Side-chain swaps in a nanobody against a bacterial RNA phosphodiesterase

The target was an RNA 2',3'-cyclic phosphodiesterase from Bacillaceae: MTNDAHYFIGIPIREDIQNWLAEWQEMLQRKGQVAYKSWTHVSDLHITLLFLGGVSENKITEIIEELQKMDGLEKFHVNIGTVGTFGKRSQPRVLWAGVEGNKVLNNLQEKVANTCAMFGFKKESRPYRPHITLAKKWDPSFAKELMLPESEEFLARKDMLVDHLVVYKIHPSKSPKYEIVTAIRLN

The starting binder was a 126-residue nanobody: QVQLVESGGGLVQAGGSLRLSCAASGRTSNVLAMGWFRQAPGKEREIVGAIDFIDDDEYYADSVRGRVTISRDYAQNTVYLQMNSLKPEDTAVYYCAASNSFTFYEEDLVSEYSYWGQGTQVTVSS

The site spanned target strands carrying H6, F51, F86, R93, K136, I170 and Y178, and loops carrying K88, E124, R126, R129, K137 and K177. The nanobody met it with all three CDR loops and a little framework. Residues are numbered sequentially along each chain, with no antibody scheme. Every structure and binding outcome here is a prediction, with no experimental measurement behind it.

The first design, D57H/N100K, was a large predicted loss against the starting nanobody. In CDR2, D57 had formed a salt bridge with target K136 and rested against K137, while N100 in CDR3 only grazed target residues K122 to E124. The variant could not be placed reliably. Removing an acid and adding a base near lysines was plausibly unfavorable, though the swaps could not be judged separately.

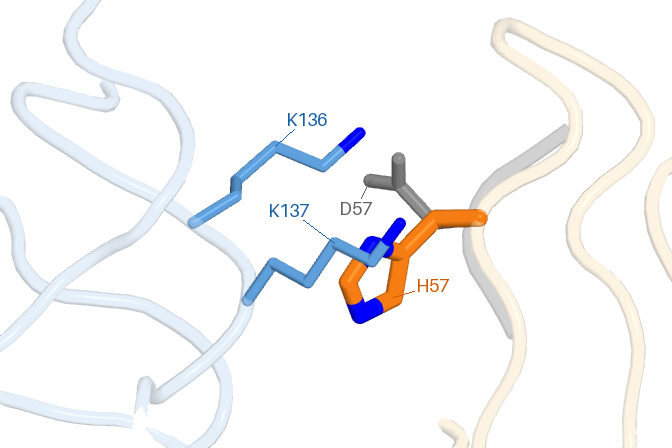
D57H near target K136 and K137, laid onto the earlier pose, with the old side chain gray, the new one orange and target residues blue. These views use one predicted model apiece and draw its polar contacts as dashes; the description keeps to bonds found in a majority of the models.

Predicted affinity after D55R, in CDR2, turned out far lower. The aspartate had bridged target K136 and K177, and with arginine no dependable pose emerged. A positive charge facing those lysines probably replaced attraction with repulsion.

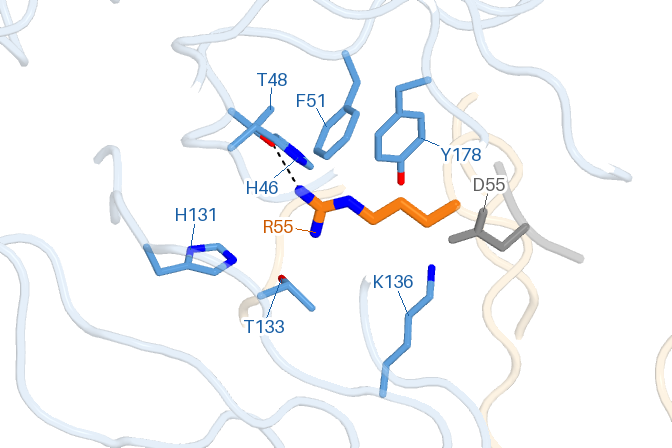
D55R with target residues including F51, K136 and Y178.

F102Y/E112D, both in CDR3, was modelled as about as effective a binder as the start, which remained the current lead. Y102 kept the ring contact with target F51 and added a hydrogen bond to K136, while the shorter D112 still paired with target R126. Either both changes mattered little or they offset each other.

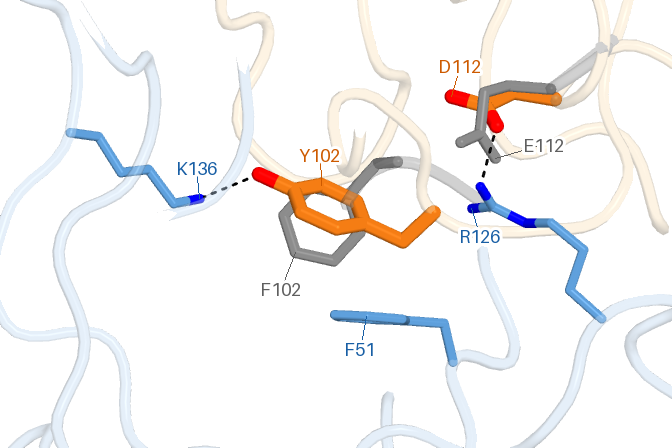
F102Y/E112D with target F51, R126 and K136.

Predicted engagement of the target intensified with F53L/D55E, which became the current lead. In CDR2, L53 lost the backbone hydrogen bond that F53 had made to target H6. E55 kept the salt bridges to target K136 and K177 and now also lay against K177, while binder D57 gained a bridge to K137. Glutamate's extra reach may have helped, but this design did not isolate it.

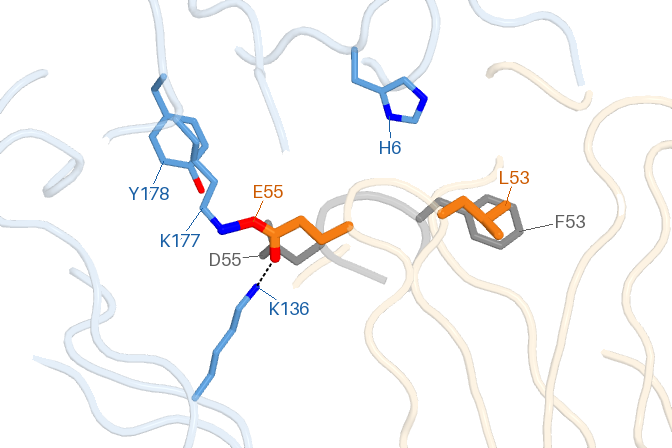
F53L/D55E with target H6, K136, K177 and Y178.

Once I54N was introduced in CDR2, the modelled interaction strengthened, and the swap was kept. Isoleucine had touched target H6, F51 and I170. Asparagine gave up F51, stayed against I170 and hydrogen-bonded to H6. Despite its hydrophobic neighbors, this spot seemed to suit a polar group able to pair with the histidine.

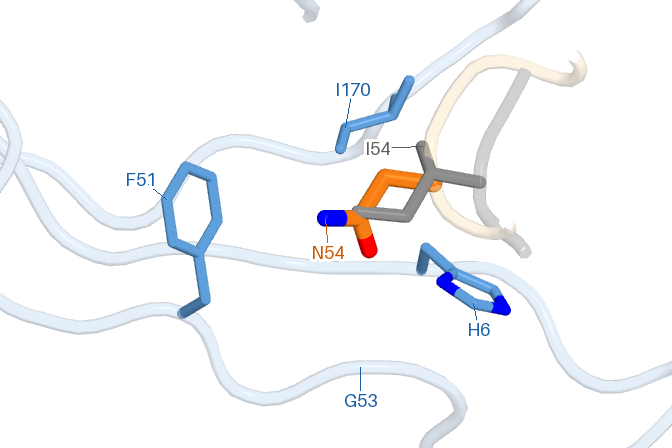
I54N with target H6, F51, G53 and I170.

S101I/S114D, in CDR3, likely made the binder neither tighter nor looser, and was set aside. S101's hydrogen bonds to target E124 and R126 gave way to isoleucine resting on E124, apparently a fair exchange. Position 114 had no lasting target contact in either form.

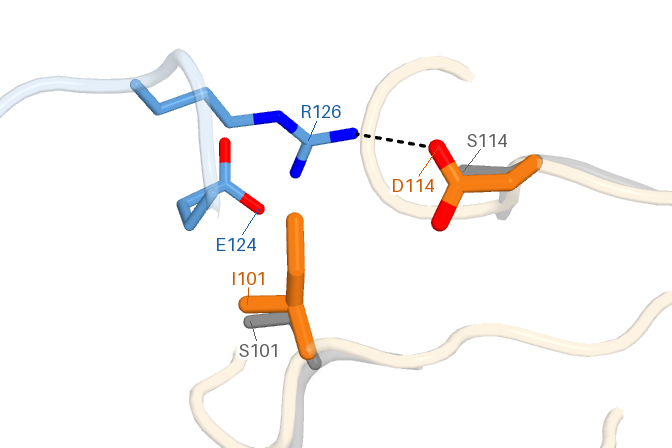
S101I/S114D with target E124 and R126.

F102Y on its own was a predicted gain and joined the current lead. In this background, F102 had merely brushed target K136. Tyrosine settled against target F51 and hydrogen-bonded to K136, suggesting a better-seated ring, although some CDR1 hydrogen bonds were lost. The earlier tie could have reflected either E112D or the different CDR2.

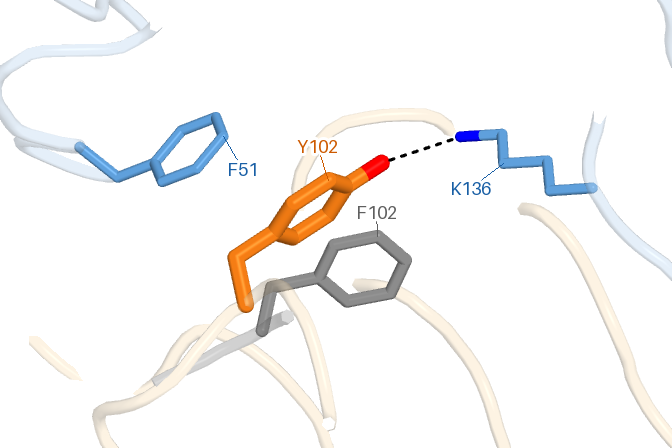
F102Y with target F51 and K136.

Computed affinity following S101P/E112D came out lower. Proline exchanged serine's hydrogen bond to target E124 for simple contact, and D112 retained the R126 salt bridge. Nearby, binder T103 left target F86, and binder Y105 lost a backbone hydrogen bond to G87. Isoleucine had been tolerated at 101, so proline's rigid backbone may have distorted CDR3, though D112 could have contributed.

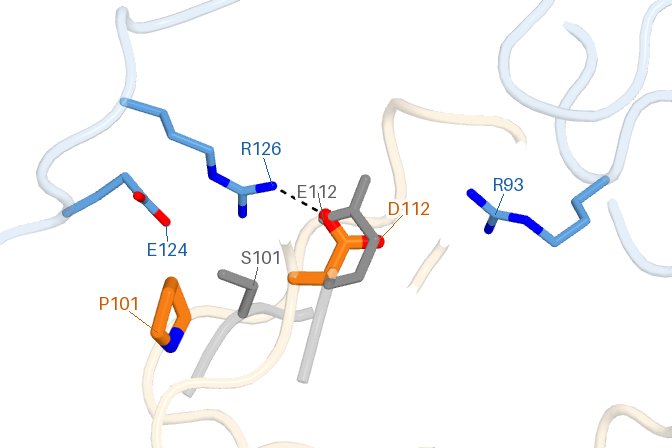
S101P/E112D with target R93, E124 and R126.

As a variant of the current lead, D52E/E55G was a much weaker predicted binder. E52, in CDR2, preserved the salt bridge to target K136. Glycine at 55, however, only skimmed target P172, abandoning glutamate's bridges to K136 and K177 and its hydrogen bond to Y178. Binder N54 also lost its bond to H6. The missing glutamate was the likelier cause.

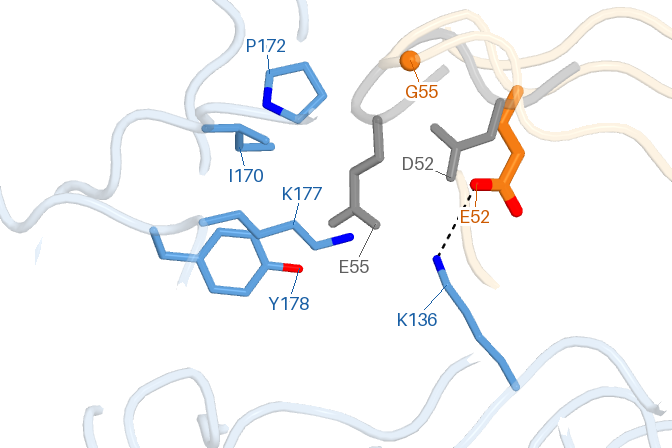
D52E/E55G with target K136, I170, P172, K177 and Y178.

Modelled engagement waned sharply with E55D. Aspartate still bridged target K136 and K177, but no longer lay along K177 and Y178 or hydrogen-bonded to the tyrosine. Binder Y102 lost its bond to K136 too. The charge was unchanged, so the extra methylene of glutamate apparently mattered for reaching this cluster.

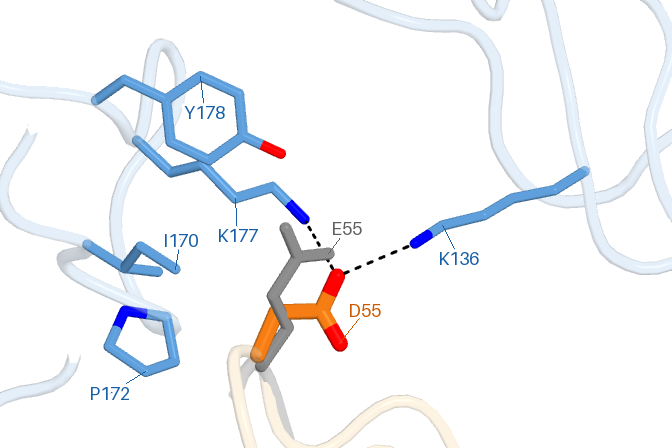
E55D with target K136, I170, P172, K177 and Y178.

With N30G/S101I/L109R, the predicted interaction strengthened, and all three swaps were carried forward. In CDR1, G30 gave up asparagine's hydrogen bond to the target G120 backbone and barely reached F121. I101 again rested on target E124, and R109 in CDR3 lost leucine's contact with target R93. Binder Y59 moved against R93 and K137, while Y102 traded its K136 bond for a backbone bond to R126. The swapped residues mostly shed contacts, so they did not readily explain the gain, and none could be singled out.

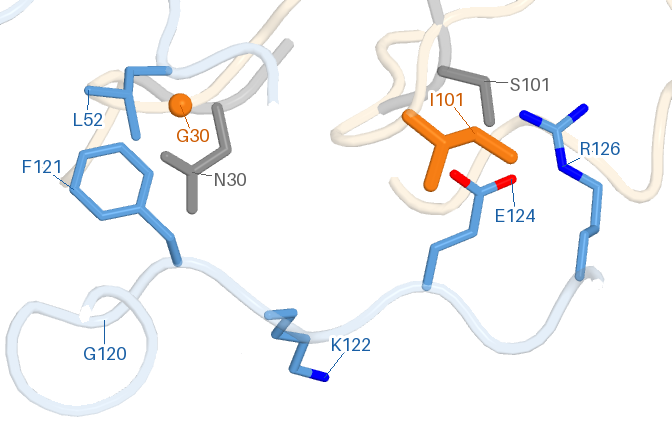
N30G and S101I with target L52, G120, F121, K122, E124 and R126.

L53W/Y59R, both in CDR2, likely made the binder far looser. Tryptophan leaned on target H6 in place of a backbone hydrogen bond that L53 had by then acquired. Y59 had lain against target R93 and K137, whereas arginine lost K137 and brought its positive charge close to R93. Repulsion was a reasonable explanation, though tryptophan's bulk may also have hurt.

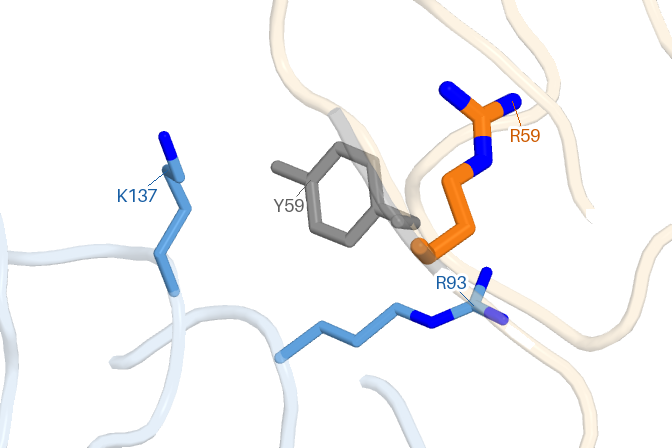
Y59R with target R93 and K137.

The computed outcome for D57N/Y102A was a large loss. N57 still touched target K136 and hydrogen-bonded to the K137 backbone, but the salt bridges to both were gone. A102 kept contact with target F51 and the backbone bond to R126. Binder E55 also lost its hold on K177 and its bond to Y178. Neutralizing 57 probably mattered, although removing the ring at 102 could have as well.

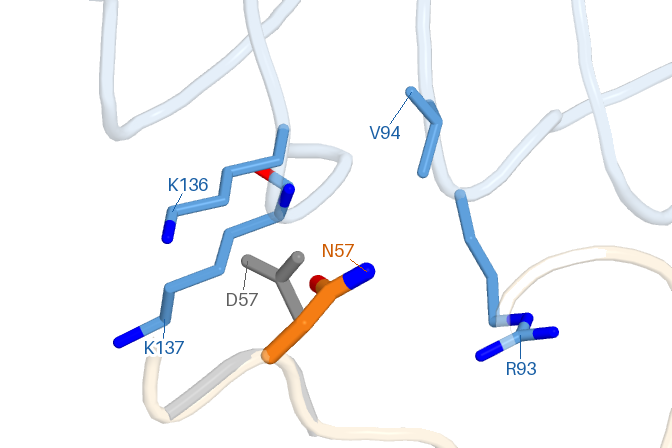
D57N with target R93, V94, K136 and K137, the old binder laid onto the new pose.

Predicted affinity after T28L/Y102F was essentially unchanged, so the current lead stood. L28 in CDR1 reached target T2, where threonine had made no consistent contact. F102 matched tyrosine's contact with target F51 and its backbone bond to R126. With the K136 bond already gone, the hydroxyl may have been dispensable, unless L28 made up for it.

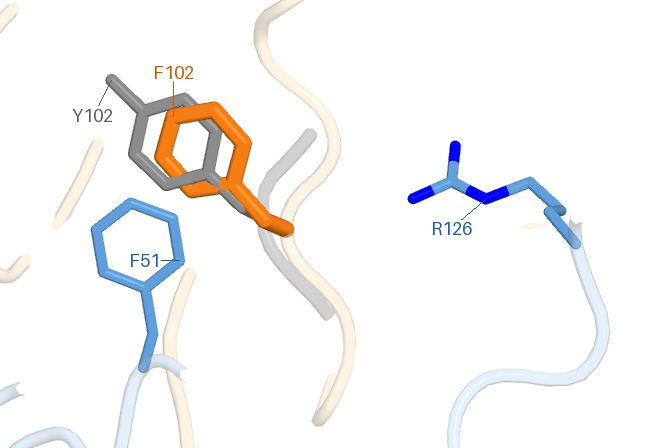
Y102F with target F51 and R126.

D52N was modelled as a weaker binder than the current lead. D52 had only grazed target K136, and asparagine made no persistent contact. Binder D57 lost its bridge to K137, and L53 its backbone bond to H6. The acid may have helped through longer-range attraction to the lysines, or by holding CDR2 in shape.

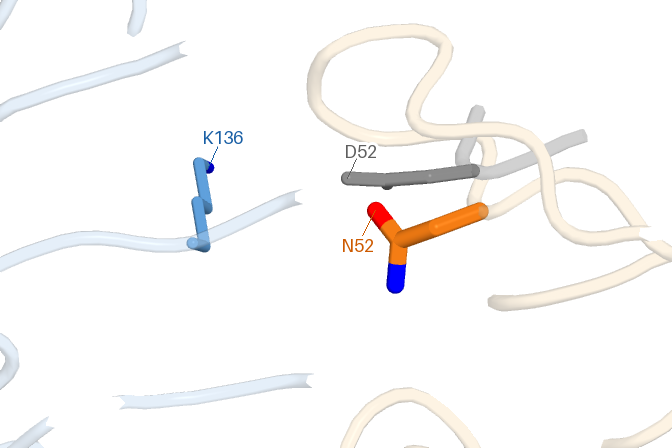
D52N with target K136.

Predicted engagement intensified with N54S/D108N, and both swaps were kept. The smaller S54 left target I170 but retained the hydrogen bond to H6 and nestled against it. N108, in CDR3, surrendered a salt bridge to target R93, while the backbones of binder E58 and F104 gained hydrogen bonds to that arginine. This rearrangement may have outweighed the lost bridge, but neither swap was tested alone.

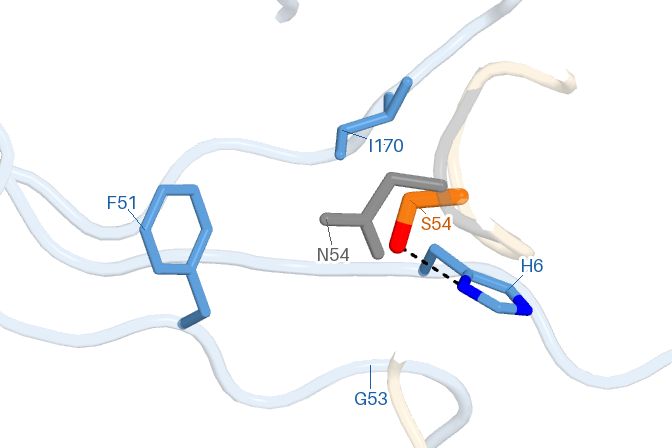
N54S with target H6, F51, G53 and I170.

That design was the best overall, with a confidently modelled interface and far better predicted binding than the start. It carried N30G/F53L/I54S/D55E/S101I/F102Y/D108N/L109R: QVQLVESGGGLVQAGGSLRLSCAASGRTSGVLAMGWFRQAPGKEREIVGAIDLSEDDEYYADSVRGRVTISRDYAQNTVYLQMNSLKPEDTAVYYCAASNIYTFYEENRVSEYSYWGQGTQVTVSS

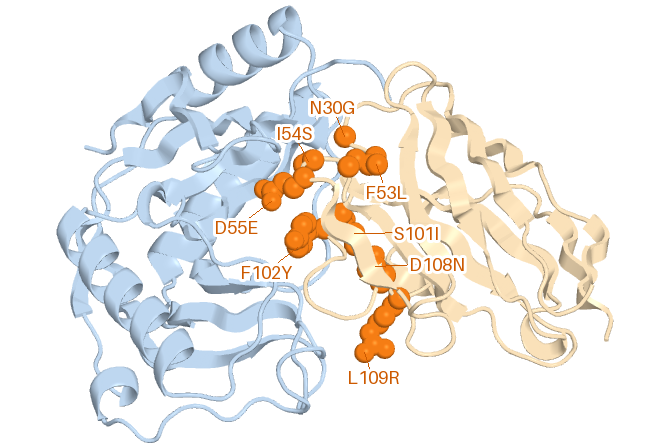
The final complex, with the target pale blue, the binder pale orange and side chains that differ from the start as orange spheres.

For this target, the predictions favor an acidic CDR2 facing the lysines. The clearest preference is glutamate at binder position 55, long enough to reach target Y178 while bridging K136 and K177. They also support keeping aspartate at 52 and 57, a small polar residue at 54 to bond with target H6, and an aromatic ring, preferably tyrosine, at 102 against target F51. Around that core in the final model, binder Y59 and F104 lie against target R93, Y105 meets F86, and D62, E106 and E112 pair with target K88, R129 and R126, respectively.

The predictions argue against shortening or reversing the charge of E55, and against neutralizing D52. With less certainty, because these swaps came in pairs, they disfavor losing the acid at 57, arginine at 59 and proline at 101. Charge appears to matter most around target K136, since the best design did without the salt bridge from binder position 108 to R93.